# A nanobody against a DUF192 protein

The target is a DUF192 domain-containing protein from Bacillales. Its binding site is built mostly from loops rich in aromatic and sulfur-containing side chains, with contributions from helices and strands.

Target sequence: MNSLIRTIPYSIELADSFFKRLRGLMFRKVELKEEGLWIIPCNSIHMCFMNFSIDAVFLSKEGRIVRMVEDLKPWRFVKPIKNAYSVIELPSGTIKRHDLKIGEIIKI

Starting nanobody: EVQLVESGGGLVKPGGSLRLSCAASGFTFSSYYMAWFRQAPGKEREFVSAINTSGNTGYADSVKGRFTISRDNAKNSLYLQMNSLRAEDTAVYYCAAARYLSRYYSPEDNFEYWGQGTLVTVSS

This is the structural model for those sequences.
């Protein structure tokens, strides 16, 4: 069994300002490449006006993965998740590539 | 006072078409994101389509290719052209307006103004 603590080898930006939290990756034309966006607080997302798919990893306050959504397409959404405190938006395919699992802790 | 008033609903046979309209007043229409939602009996309200201030549009998968959203800022009006209607499209259709569209709330929670709805029934 691998450690419950994971580090994703990508550049993860924190979206803690009003405008970053408002738009996130909305209107961006170029897909994410070995980078991500971390939104705090957050327990729900929508993909309206997005131009590409993402992987979404929802975390508890302790940084534990409580929900994952692979290949979340434009114009879809994730309803509020009870124990989620934040979300990391990652390149589509990241969850599978790094074999992320519910219950693991993400160190950023 | 902000008002959104939907019209154009009715009874139509499968494969038919309807055009919904939403007349807006009481706010600067051209500065708002506009959307259509619908609620079928016994189901949660669901997103149908949205159009931003620049005219860019998007659709739920269930309606893509059959429905077309449009706006006329000179007439303060939002439209939904619905073609190839199916029984599953039966619902009350709502017009909604949002000043800001935050990605980190549900679509429905972003919208501050709502119409009363117009009923669309698709039945043979």
């Amino acid at each position: 069994m691998n450690s419950l603590i994971r580090t994703i080898p990508y550049s993860i930006e924190l979206a803690d300002s009003f405008f970053k939290r408002l738009r996130g990756l909305m209107f961006r034309k170029v897909e994410l490449k070995e980078e991500g966006l971390w939104i705090i607080p957050c327990n729900s997302i929508h993909m309206c006006f997005m131009n590409f798919s993402i992987d979404a990893v929802f975390l508890s306050k302790e940084g534990r993965i409580v929900r994952m959504v692979e290949d979340l397409k434009p114009w879809r959404f994730v309803k509020p998740i009870k124990n989620a405190y934040s979300v990391i938006e990652l390149p589509s395919g990241t969850i599978k590539r790094h074999d992320l699992k519910i219950g693991e802790i993400i160190k950023i | 006072e902000v008002q959104l008033v939907e019209s154009g609903g009715g009874l139509v046979k499968p494969g038919g078409s309807l055009r919904l309209s939403c007349a807006a007043s009481g706010f600067t229409f051209s500065s708002y994101y506009m959307a259509w939602f619908r609620q079928a009996p016994g189901k949660e309200r669901e997103f149908v389509s949205a159009i931003n201030t620049s005219g860019n549009t998007g659709y739920a998968d269930s309606v893509k290719g059959r429905f077309t959203i449009s706006r006329d800022n000179a007439k303060n009006s939002l439209y939904l052209q619905m073609n190839s209607l199916r029984a599953e499209d039966t619902a009350v259709y709502y017009c909604a307006a949002a000043r800001y569209l935050s990605r980190y709330y549900s679509p429905e929670d972003n919208f501050e103004y709502w119409g009363q709805g117009t009923l669309v029934t698709v039945s043979s």

All structures and binding effects here are computed, not measured. Residues are numbered sequentially along each chain, without an antibody numbering scheme. Each step makes one or two swaps in the parent sequence, the best design so far.

## CDR2 and the near side of CDR3

Step 1. What consequence do N52S and L101F have for binding?

Result: Predicted binding becomes stronger, and both swaps enter the parent sequence.

In CDR3, F101 keeps leucine's contacts with target H46 and F49 and adds M26 and C48. In CDR2, S52 retains target F49 and, like binder N56, gains target F27, while framework E44 loses its salt bridge to target K79. Broader nonpolar packing may explain the gain, though neither swap can claim it alone.

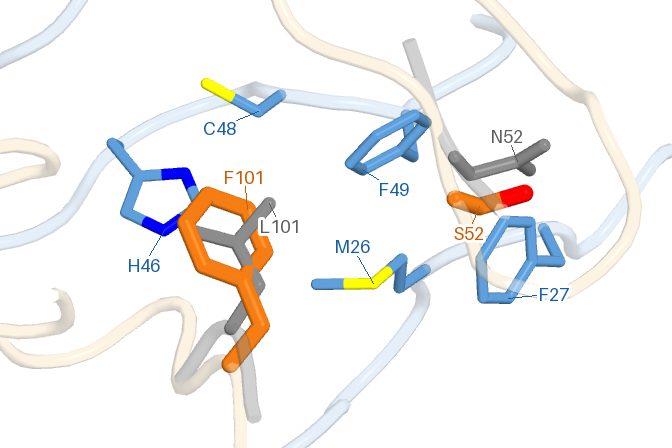
L101F and N52S, with old side chains gray, new ones orange, and target M26, F27, H46, C48 and F49 blue. Here and below, any dashes link polar atoms that lie close in one sampled model; only those that persist from model to model count as bonds in the text.

Step 2. Would the N56S variant bind less well than the parent sequence?

Result: No, it is predicted to bind about as well, and the parent sequence stands.

The shorter CDR2 side chain keeps target F49 but lets go of F27, suggesting that this contact is worth little.

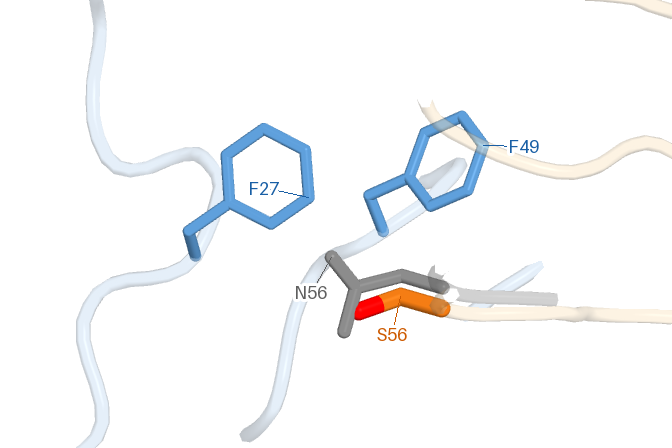
N56S beside target F27 and F49.

Step 3. Gain, loss or no change from R103L?

Result: A large predicted loss.

R103 in CDR3 forms a salt bridge with target E89, hydrogen-bonds to the backbone of L22 and H46, and lies against R23, M26, H46 and M50. With leucine, no reliable binding arrangement emerges, probably because it lacks arginine's reach, charge and side-chain hydrogen bonding.

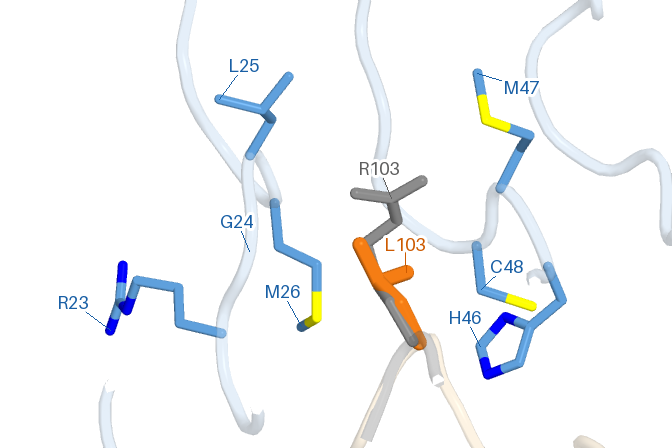
R103L near target R23, M26 and H46.

Step 4. Would A50Y with Y105L strengthen the nanobody's grip?

Result: No, the modelled grip is far weaker.

A50 in CDR2 sits against target F49, whereas Y105 in CDR3 only grazes target S44 and H46. The variant cannot be placed with confidence. A tyrosine may crowd the space a methyl group occupies, but the pairing leaves the cause open.

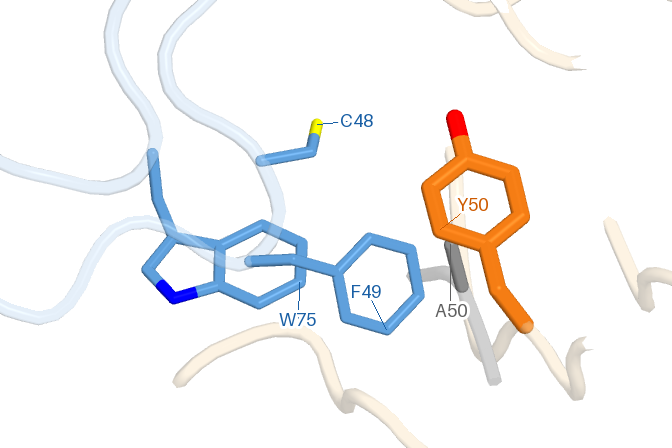
A50Y beside target C48, F49 and W75.

Step 5. Which label fits S52T: beneficial, detrimental or neutral?

Result: Detrimental to predicted binding.

Threonine touches target F27 and F49 just as serine does, but binder N56 loses target F49. Perhaps the added methyl branch nudges CDR2 out of its fit.

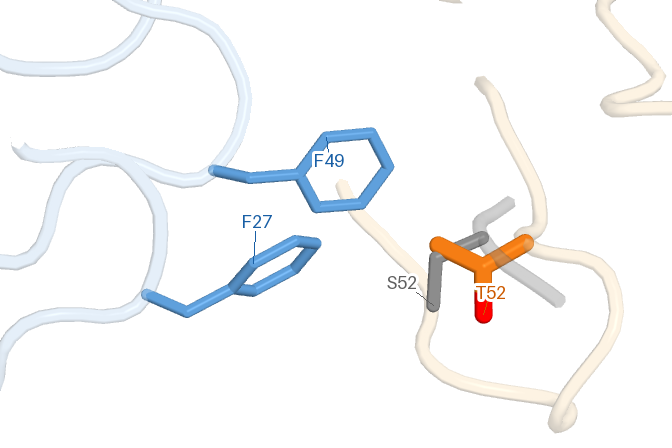
S52T beside target F27 and F49.

## The aromatic contacts of the CDR loops

Step 6. What do G58F and F101Y together do to binding?

Result: Computed binding becomes much weaker.

In the parent sequence, G58 of CDR2 just brushes target W75, and F101 nestles among target M26, H46, C48 and F49. The variant finds no convincing fit. Either a ring in place of glycine or a hydroxyl in that largely nonpolar patch could be responsible.

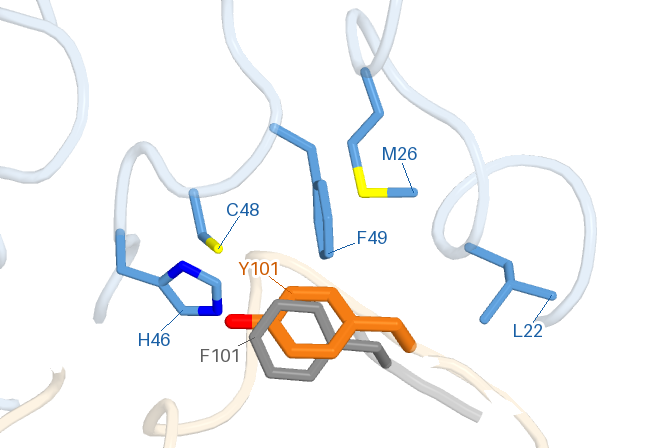
F101Y among target L22, M26, H46, C48 and F49.

Step 7. Would a variant carrying Y33F and Y104N bind less well?

Result: Yes, it is expected to bind far less well.

Y33 in CDR1 rests on target F27 and F49. Y104 in CDR3 lies among target R21, G24, I39, C42 and I45 and hydrogen-bonds to E89. No dependable complex emerges for the variant. Losing the ring at 104 is the greater chemical change and so the likelier cause.

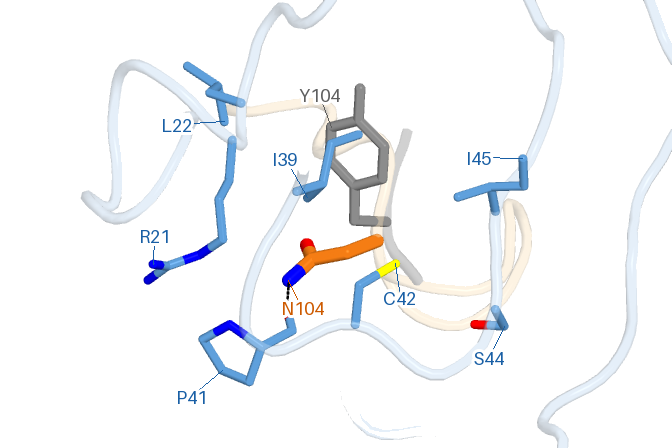
Y104N near target R21, I39, C42 and I45.

Step 8. Gain, loss or no change from P107F with N110L?

Result: A predicted gain, and both CDR3 swaps are carried forward.

F107 keeps proline's contacts with target H46 and F77 and adds C48, while position 110 stays at the fringe of target H46. Binder E44 regains its salt bridge to target K79, binder F47 reaches target F77, and binder Y105 forms a backbone hydrogen bond with target S44. Binder A50 slips off target F49. The new ring plausibly improves packing, although the two swaps are not separated.

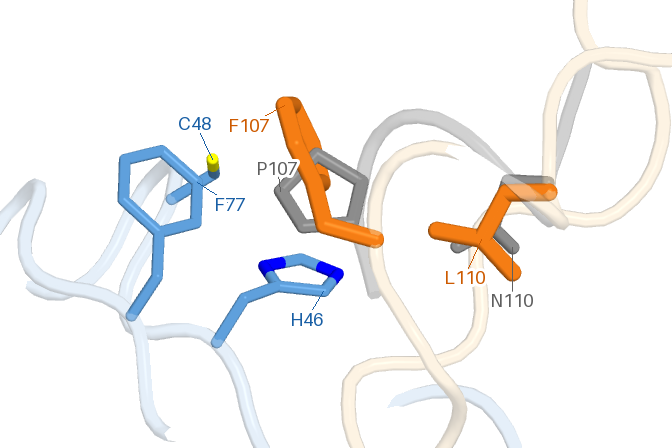
P107F and N110L with target H46, C48 and F77.

## The middle of CDR3 and the neighbouring loops

Step 9. Would A50F with Y104L tighten the hold on the target?

Result: No, the predicted hold weakens greatly.

Binder A50 now touches target W75, and binder Y104 still bonds to target E89. The variant has no trustworthy placement. Bulk at 50 could clash, and leucine at 104, though hydrophobic, offers neither a flat ring nor a hydroxyl.

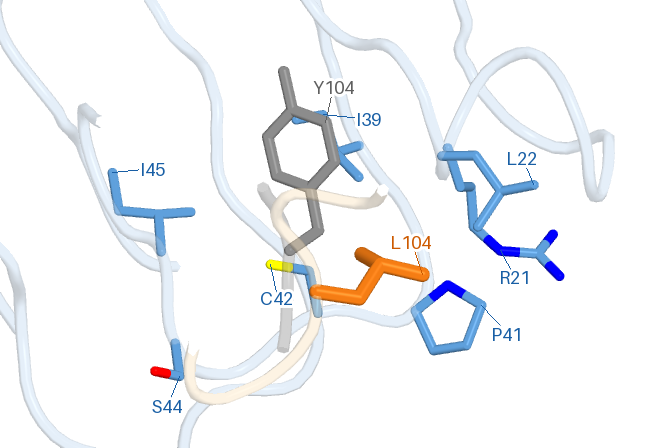
Y104L near target R21, I39, C42 and I45.

Step 10. Is T57V with R103D beneficial, detrimental or neutral?

Result: Strongly detrimental in the prediction.

T57 in CDR2 only skims target F49 and W75. Aspartate at 103 brings a negative charge to the position that pairs with target E89, which is also negative. That seems the likelier reason no clear binding arrangement appears, given how R103L fares alone.

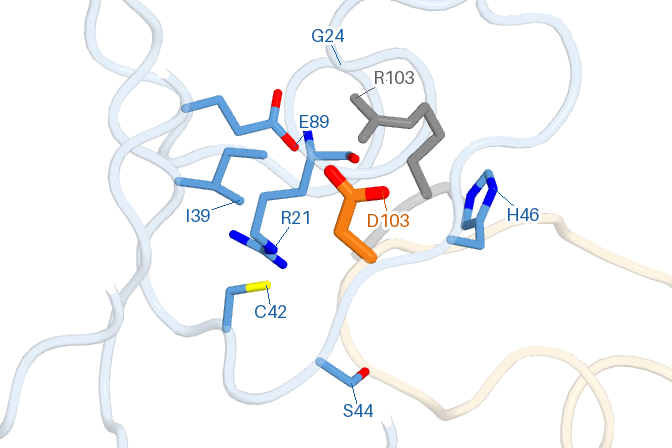
R103D near target R21, H46 and E89.

Step 11. What consequence does F101Y have by itself?

Result: Predicted binding becomes far weaker.

One added hydroxyl leaves the nanobody without a reliable fit. The patch formed by target M26, H46, C48 and F49 probably offers it no room or no hydrogen-bond partner. This swap would suffice to explain step 6, so the effect of G58F remains unknown.

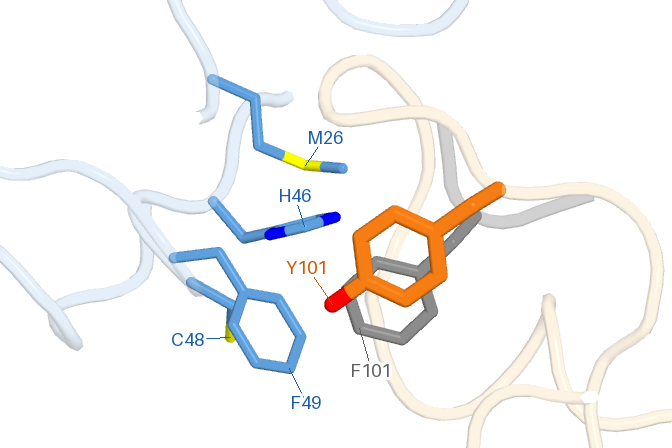
F101Y beside target M26, H46, C48 and F49.

Step 12. Would the Y105M variant bind less well than the parent sequence?

Result: No, it is predicted to bind better, and it becomes the parent sequence.

Position 105 gives up its backbone hydrogen bond to target S44 and now only grazes S44 and H46, while framework F47 picks up target C48. Flexible methionine may let the interface settle, but the contacts do not clearly explain the gain.

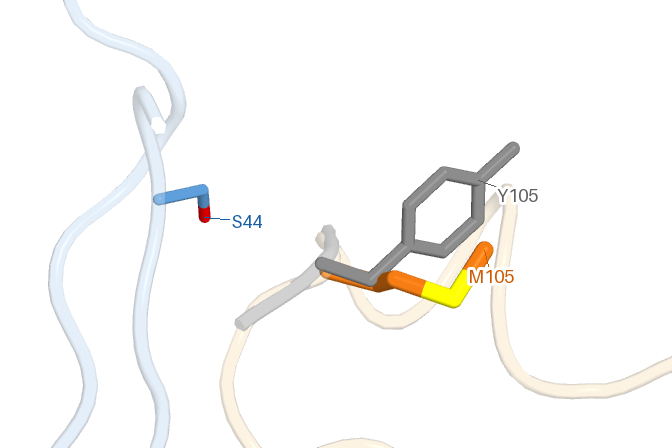
Y105M beside target S44.

Step 13. Gain, loss or no change from Y33F with Y104F?

Result: A predicted loss.

Each swap removes a hydroxyl. Both rings keep most or all of their packing and add target R23, but F104 loses the hydrogen bond and contact with target E89. That is the probable cost, though Y33F may share in it. The loss is milder than in step 7, which also carries Y33F, suggesting that the ring at 104 has value of its own.

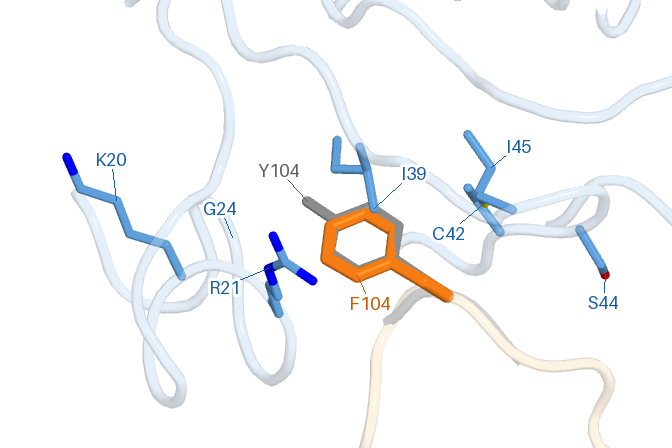
Y104F near target R21, G24, I39, C42 and I45.

Step 14. Would Y33D with R103E strengthen the grip?

Result: No, the computed grip is much weaker.

Aspartate removes the ring that lies on target F27 and F49, and glutamate reverses the charge facing target E89. Either could explain why the variant cannot be positioned confidently.

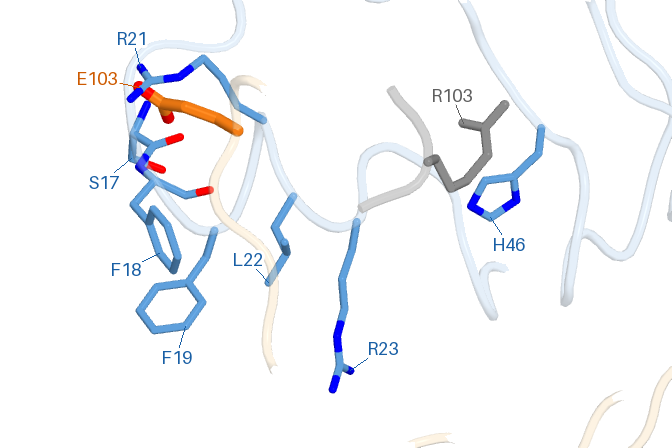
R103E laid onto the earlier design's pose, near target L22, R23 and H46.

Step 15. Which label suits T57L with Y104V: beneficial, detrimental or neutral?

Result: Detrimental, by a wide predicted margin.

Binder T57 remains peripheral, whereas short, branched valine at 104 is unlikely to span the pocket around target I39, C42 and I45 and cannot hydrogen-bond to E89 through its side chain. No convincing complex forms in the model, and T57L may also contribute.

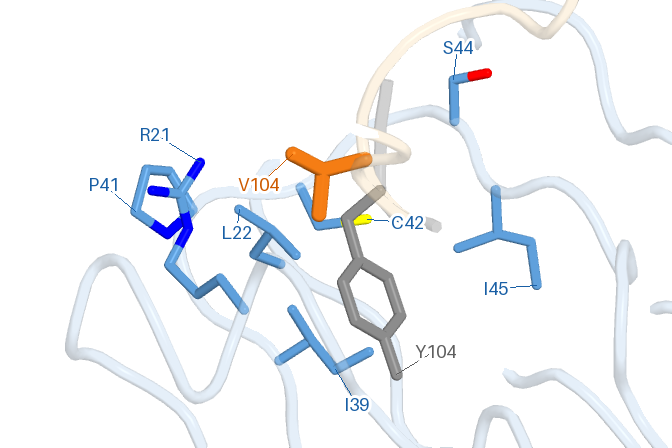
Y104V near target R21, I39, C42 and I45.

Step 16. What happens to binding with A50R and Y100R?

Result: It is predicted to become far weaker.

Binder A50 is back against target F49, and Y100 in CDR3 leans on target F18. Two long, positive side chains may suit these nonpolar contacts poorly, especially at a site already rich in arginine and lysine. With no dependable placement, their shares of the loss are unclear.

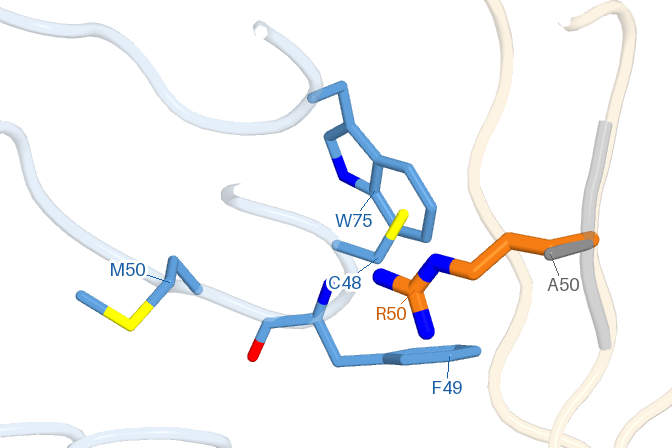
A50R laid onto the earlier design's pose, near target C48, F49, M50 and W75.

## The whole interface

The best design comes from step 12. It carries N52S, L101F, Y105M, P107F and N110L and is predicted to bind far better than the start.

Final sequence: EVQLVESGGGLVKPGGSLRLSCAASGFTFSSYYMAWFRQAPGKEREFVSAISTSGNTGYADSVKGRFTISRDNAKNSLYLQMNSLRAEDTAVYYCAAARYFSRYMSFEDLFEYWGQGTLVTVSS

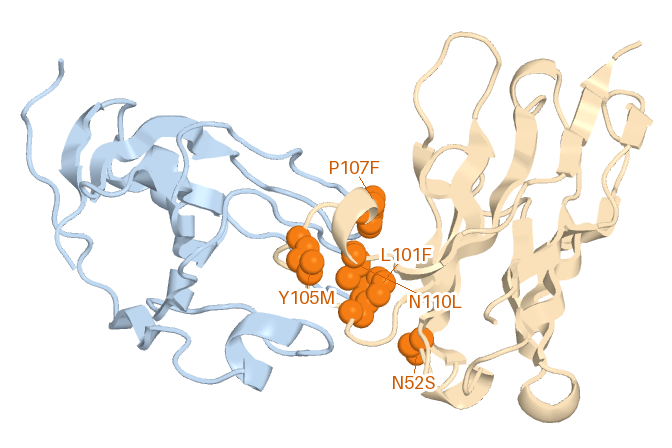
The final complex, with the target pale blue, the binder pale orange and side chains that differ from the start as orange spheres.

What does this target want from a binder? The predictions favor a CDR3 that meets target E89 twice, through the charge of R103 and the hydroxyl of a well-packed Y104. They favor phenylalanines at binder 101 and 107 against target H46 and C48, although each arrives with a second swap, and methionine over tyrosine at 105.

Around that core, the favored design covers target F27 and F49 with Y33 and compact CDR2 residues. Its framework sets F47 against target C48, W75 and F77, and pairs E44 and D61 with target K79 and R76.

The predictions argue against a hydroxyl on the ring at binder 101, threonine at 52, and losing the arginine at 103. On the evidence of paired swaps, they also discourage bulk at 50 and giving up either the ring or the hydroxyl at 104.